# Reading a minibinder's interface with a mycobacterial PknH-like domain

The target is a PknH-like extracellular domain protein from Mycobacterium, and the binder has 73 residues. All structures and binding effects here are computed predictions, not experimental results.

Target sequence: MNADSLIVSLDDVRRIAGVAALTDASRPAVQPKHFTSDAPGPCASVSDQQAIFDDHWTQFRSVAYSGDSYSGVGDVKIRAVADVVQSVGVYPTNDAARATFDRLVPDLKACPGLHARNYDFTVQQPDASTVVLEFPGRSPWKTAYRVKSSVLVNVAALGFSQAEQTAETVLQNITDRIK

Starting binder: DPKVKLVELPGYPPLIEKNLTDDDRKQIQDAIDYILENNTELGQIFELTLRDPDGEIIYRAYVLIVDEADADN

The binder's third strand pairs with the target's backbone: binder I45, E47 and T49 hydrogen-bond to target V81, R79 and K77. From the binder's first helix, A31, Y34 and I35 cover target I78. A binder loop spanning E8 to Y12 lies against target N118, Y119, W141 and L158.

Mutations always refer to the binder. Each variant is compared with its parent sequence, the best design up to that point.

## 1. L50Q

Binder L50, on the third strand, rests against target D75 and V76. With glutamine there, predicted affinity is essentially unchanged, and the parent stays. Q50 touches the same residues, suggesting that this site does not need a fully hydrophobic side chain.

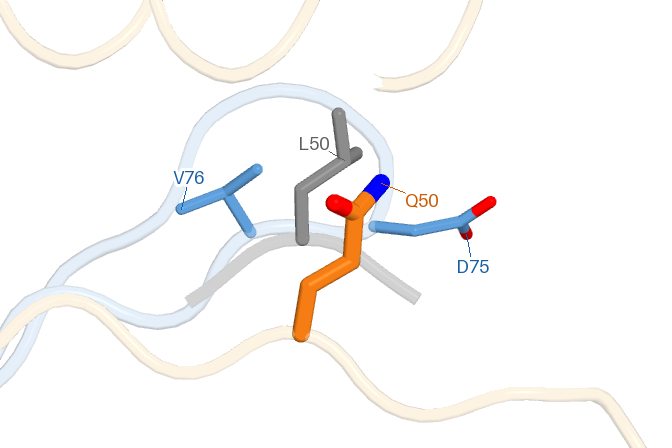
L50Q beside target D75 and V76, with the old side chain gray, the new one orange and target residues blue. The close-ups each come from a single predicted structure, whose polar contacts are dashed; the description keeps to bonds found in a majority of the models.

## 2. D1E and T40D

Both positions lie in loops, without stable target contact. The variant is about level with its parent by the score and is not kept. Neither new side chain engages the target, which probably explains the indifference.

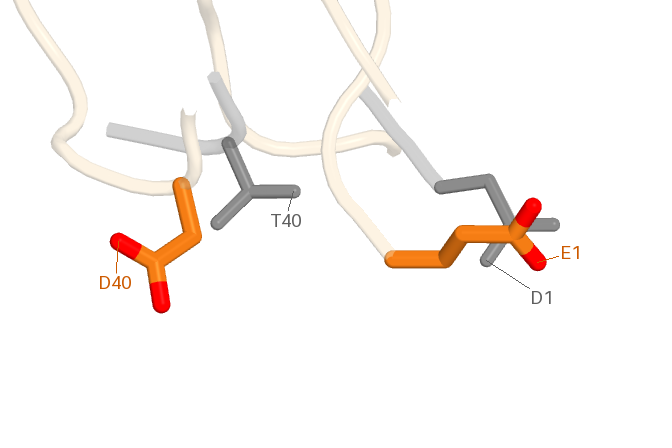
D1E and T40D, with no target residue near enough to draw.

## 3. E8M, I45N and L48A

Binder E8 touches target N118. On the third strand, I45 contacts target V81, P140, L158 and G159, while L48 meets target V76.

Predicted affinity falls, so the parent stands. M8 reaches more of the target, but N45 keeps only its backbone pairing and the L158 contact, and A48 hardly reaches the surface. Lost hydrophobic packing along the strand is a plausible cause, though the mutations cannot be separated.

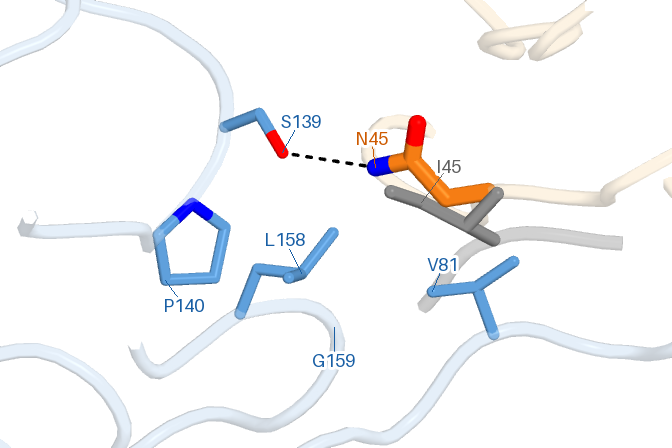
I45N with target V81, S139, P140, L158 and G159.

## 4. E8S

Binder E8, lying against target N118, now changes alone. The result is a better predicted binder and becomes the parent sequence.

S8 forms a backbone hydrogen bond with target N118 and also touches Y119. Binder V7 and L9 gain contact with target F135, and binder K5 forms a salt bridge with target D120. In this setting, serine seems to let the loop settle differently.

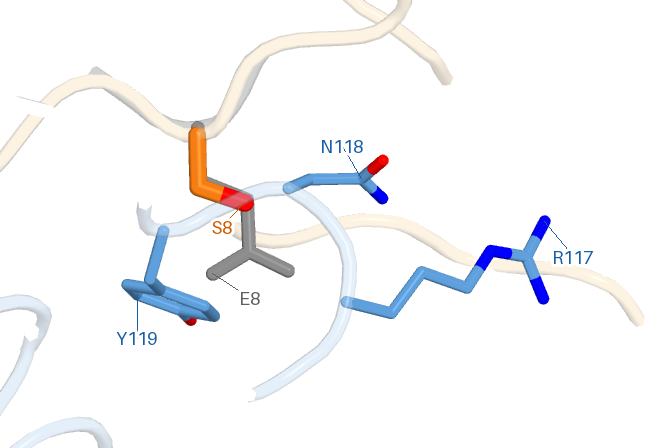
E8S near target R117, N118 and Y119, with the old binder overlaid on the new pose.

## 5. S8E, L9D and I45V

Binder S8 bonds to target N118, L9 sits against target F135 and W141, and I45 against target V81 and L158. Predicted affinity rises, and all three mutations are carried forward.

The pose shifts. The restored E8 forms a salt bridge with target R117, while D9 forms one with target R138 and hydrogen-bonds to S139. V45 adds backbone pairing with target G159, and binder P10 settles against target N118, Y119 and F135. Matching acids to arginines probably helps, though no mutation is isolated. Glutamate's value at position 8 appears to depend on its neighbors and the pose.

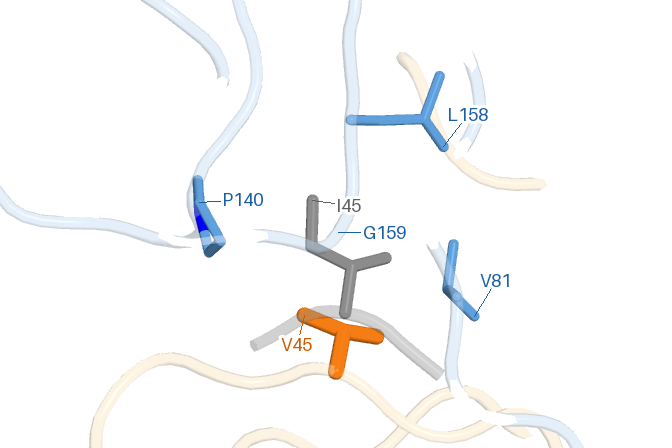
I45V among target V81, P140, L158 and G159.

## 6. G11V and V45L

Binder G11 only grazes target F35, W141 and L158; V45 fits against target V81, P140 and G159. Predicted affinity falls sharply, and neither mutation is kept.

V11 meets target W141, but L45 loses P140, and binder D9 and Y12 lose hydrogen bonds to the target backbone. Glycine may permit a loop shape that valine resists, or leucine may suit the strand less well.

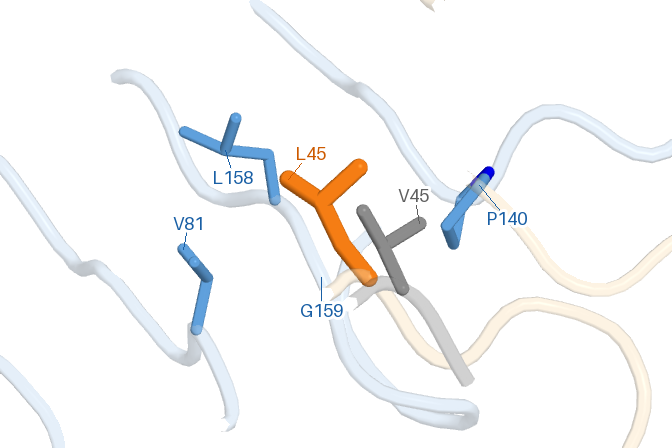
V45L with target V81, P140, L158 and G159.

## 7. V7A and Q44Y

Binder V7 touches target S139, and Q44 hydrogen-bonds to the backbone of target V81 and G159. This variant is a much poorer predicted binder and is dropped.

A7 has no lasting contact. Y44 lies against target F160 and S161 without glutamine's hydrogen bonds. The aromatic contact may not repay those bonds, though shortening V7 could also contribute.

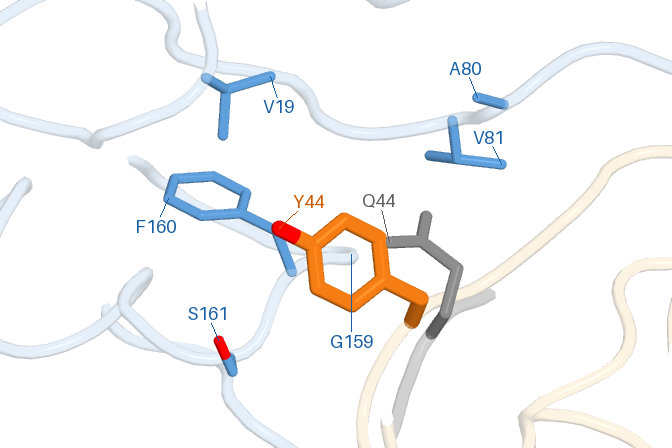
Q44Y with target V19, A80, V81, G159, F160 and S161.

## 8. A31F, T49D and L64D

Binder A31 faces target V76 and I78, T49 pairs with the backbone of target K77, and L64, on the fourth strand, touches target S139. The combination is far inferior by the score, leaving the parent in place.

F31 additionally reaches target V73, D49 keeps its pairing, and D64 hydrogen-bonds to target S139. However, binder D9 loses a bond to that serine, and binder L48 leaves target V76. Crowding by phenylalanine and competition between the aspartates at 9 and 64 are both possible.

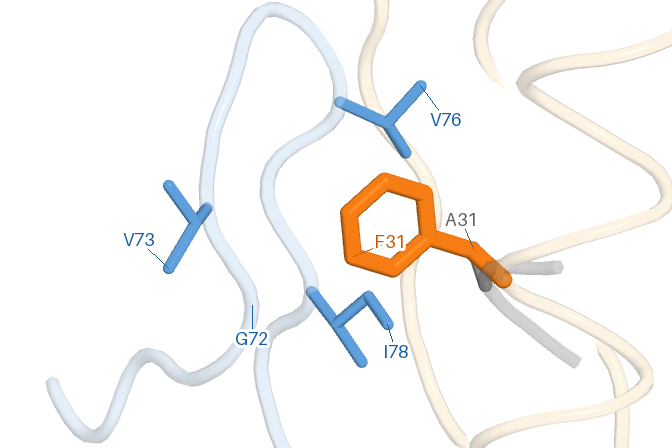
A31F beside target G72, V73, V76 and I78.

## 9. I35S and L48R

Binder I35, on the helix, covers target I78, and L48 covers target V76. Predicted affinity is far lower, and the parent is retained.

The variant has no reliable modelled pose, so its contacts cannot be read. Putting polar side chains against this hydrophobic patch probably hurts, and the binder's own helix-to-sheet packing might suffer too.

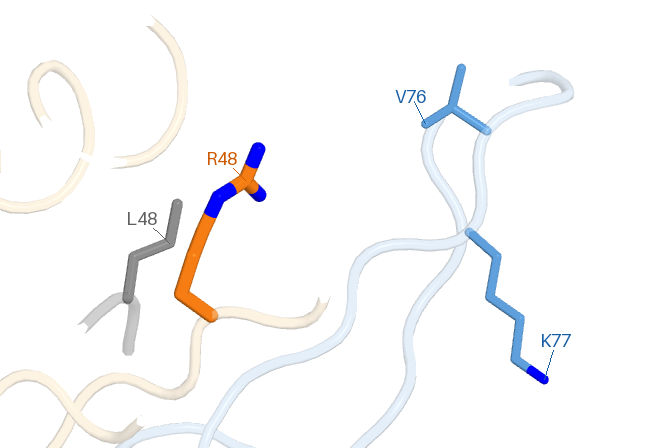
L48R with target V76 and K77.

## 10. L64E

Binder L64 rests on target S139. With glutamate in its place, predicted affinity falls, and the mutation is discarded.

E64 hydrogen-bonds to target S139, but binder D9 loses its bond to that residue's backbone and its packing against target R138. As with D64, a second acid seems to compete with D9. New hydrogen bonds can come at the expense of existing ones.

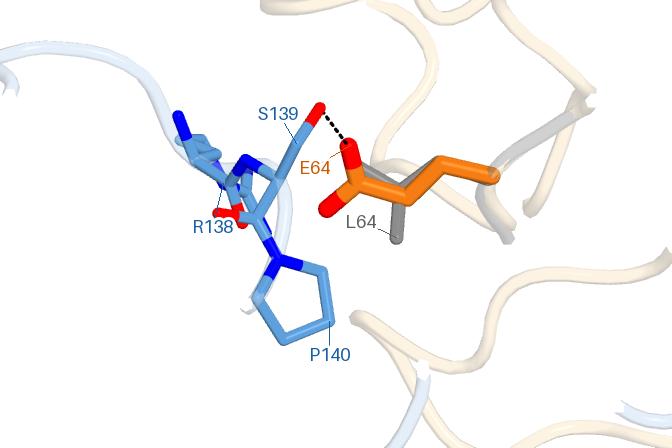
L64E next to target R138, S139 and P140.

## 11. D1G and P13Q

Binder D1 has no stable target contact, while P13, in the loop, touches target F35. The variant is superior by the score and becomes the parent sequence.

Neither new residue makes a lasting contact. Binder Y34 regains target I78, and binder L64 leaves target S139. These small differences do not clearly explain the gain, although removing proline might relax the loop.

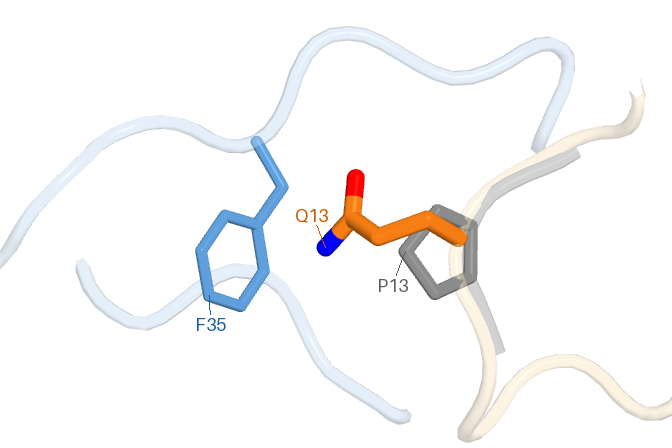
P13Q near target F35.

## 12. E8A, Y12F and E47D

Binder E8 and E47 form salt bridges with target R117 and R79, respectively. Binder Y12 lies among target S139, W141, L158 and G159, hydrogen-bonding to the backbone of P140 and G159.

Predicted affinity falls steeply, so the parent stays. D47 preserves its salt bridge, but A8 loses its own, and F12 moves to target V85. Binder D9 also loses its bridge to target R138. The damage probably centers on the loop, stripped of both a charge and a hydroxyl.

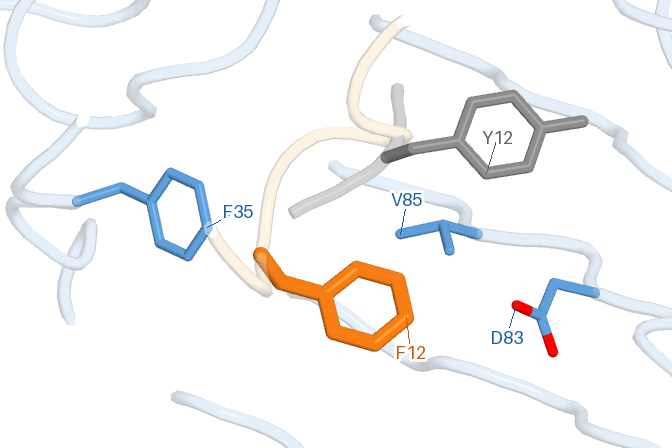
Y12F with target F35, D83 and V85, the old binder overlaid on the new pose.

## 13. P10V, F46V and L50W

Binder P10 contacts target N118, Y119, F135 and W141. On the strand, F46 covers target I78 and A80, and L50 meets target D75 and V76.

This is a poorer predicted binder and is set aside. V10 and W50 keep their predecessors' partners, whereas binder V46 scarcely reaches the target. Losing the aromatic ring is the most visible explanation, but losing proline's rigidity could also matter.

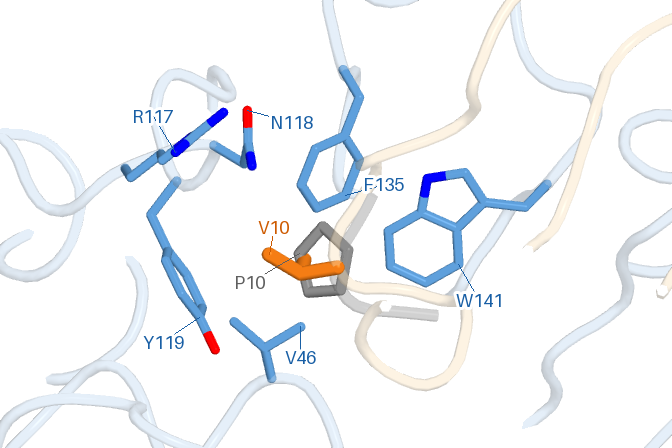
P10V with target V46, R117, N118, Y119, F135 and W141.

## 14. Y12F and P14D

Binder Y12 hydrogen-bonds to target P140 and G159, while P14 just brushes target T36. Predicted affinity is much lower, and the parent is unchanged.

F12 touches target P140 and L158 but lacks the hydroxyl for those bonds. D14 sits near the like-charged target D38, and binder D9 again loses its salt bridge. Either mutation could be unsettling the loop.

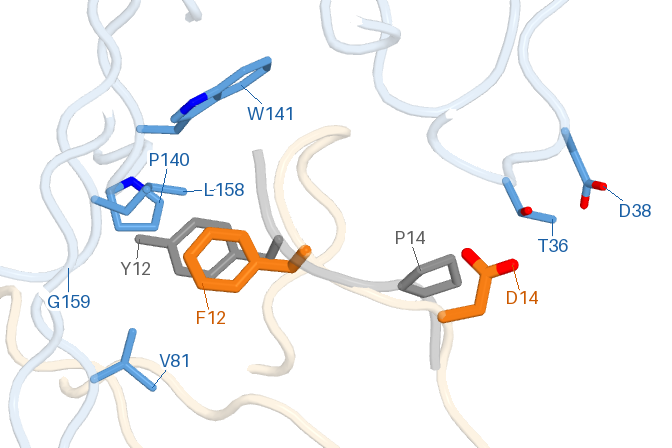
Y12F and P14D with target T36, D38, V81, P140, W141, L158 and G159.

## 15. P14R

Binder P14, with its faint contact to target T36, changes alone. The variant is far inferior by the score and is not adopted.

R14 finds no stable partner, binder V7 leaves target S139, and binder D9 loses its bridge to target R138. Since variants with either charge here fare badly, proline's likely job is to hold the loop in shape.

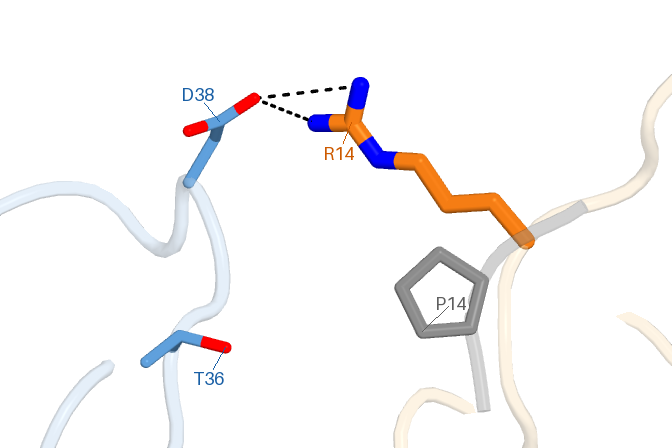
P14R near target T36 and D38.

## The resulting design

The best design is variant 11, which differs from the start by D1G, L9D, P13Q and I45V. Its predicted affinity is far higher than the starting design's, and its interface is modelled with confidence.

Final binder: GPKVKLVEDPGYQPLIEKNLTDDDRKQIQDAIDYILENNTELGQVFELTLRDPDGEIIYRAYVLIVDEADADN

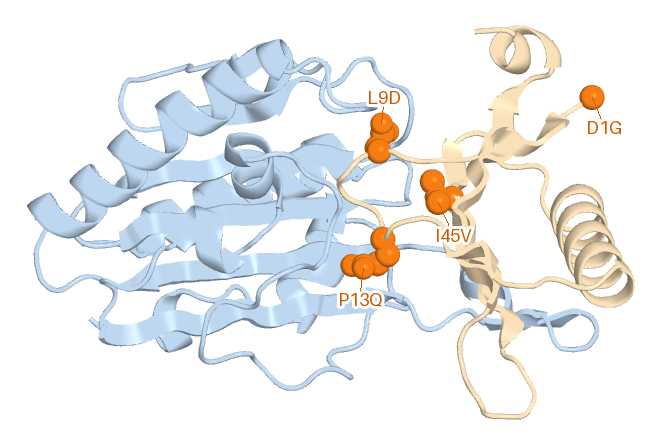
The final complex, with the target pale blue, the binder pale orange and side chains that differ from the start as orange spheres.

## What this target wants

The predictions favor a binder strand paired with target K77, R79, V81 and G159. Along it, they favor glutamine at binder position 44 for hydrogen bonding, compact valine at 45, and an acid at 47 facing target R79. Hydrophobic binder residues A31, Y34, I35, F46 and L48 cover the patch around target V76 and I78, while position 50 tolerates glutamine.

In the binder's loop, the predictions favor acids at 8 and 9 for target R117 and R138, P10 against the target's aromatic residues, and tyrosine at 12 to bond with the target backbone. G11 and P14 appear to support that arrangement despite little direct contact.

The predictions argue against replacing binder P14, placing an acid at 64 to compete with D9, removing the Y12 hydroxyl, and making the hydrophobic face smaller or more polar. The first two rest on single mutations; the others are inferred from combinations and are less certain.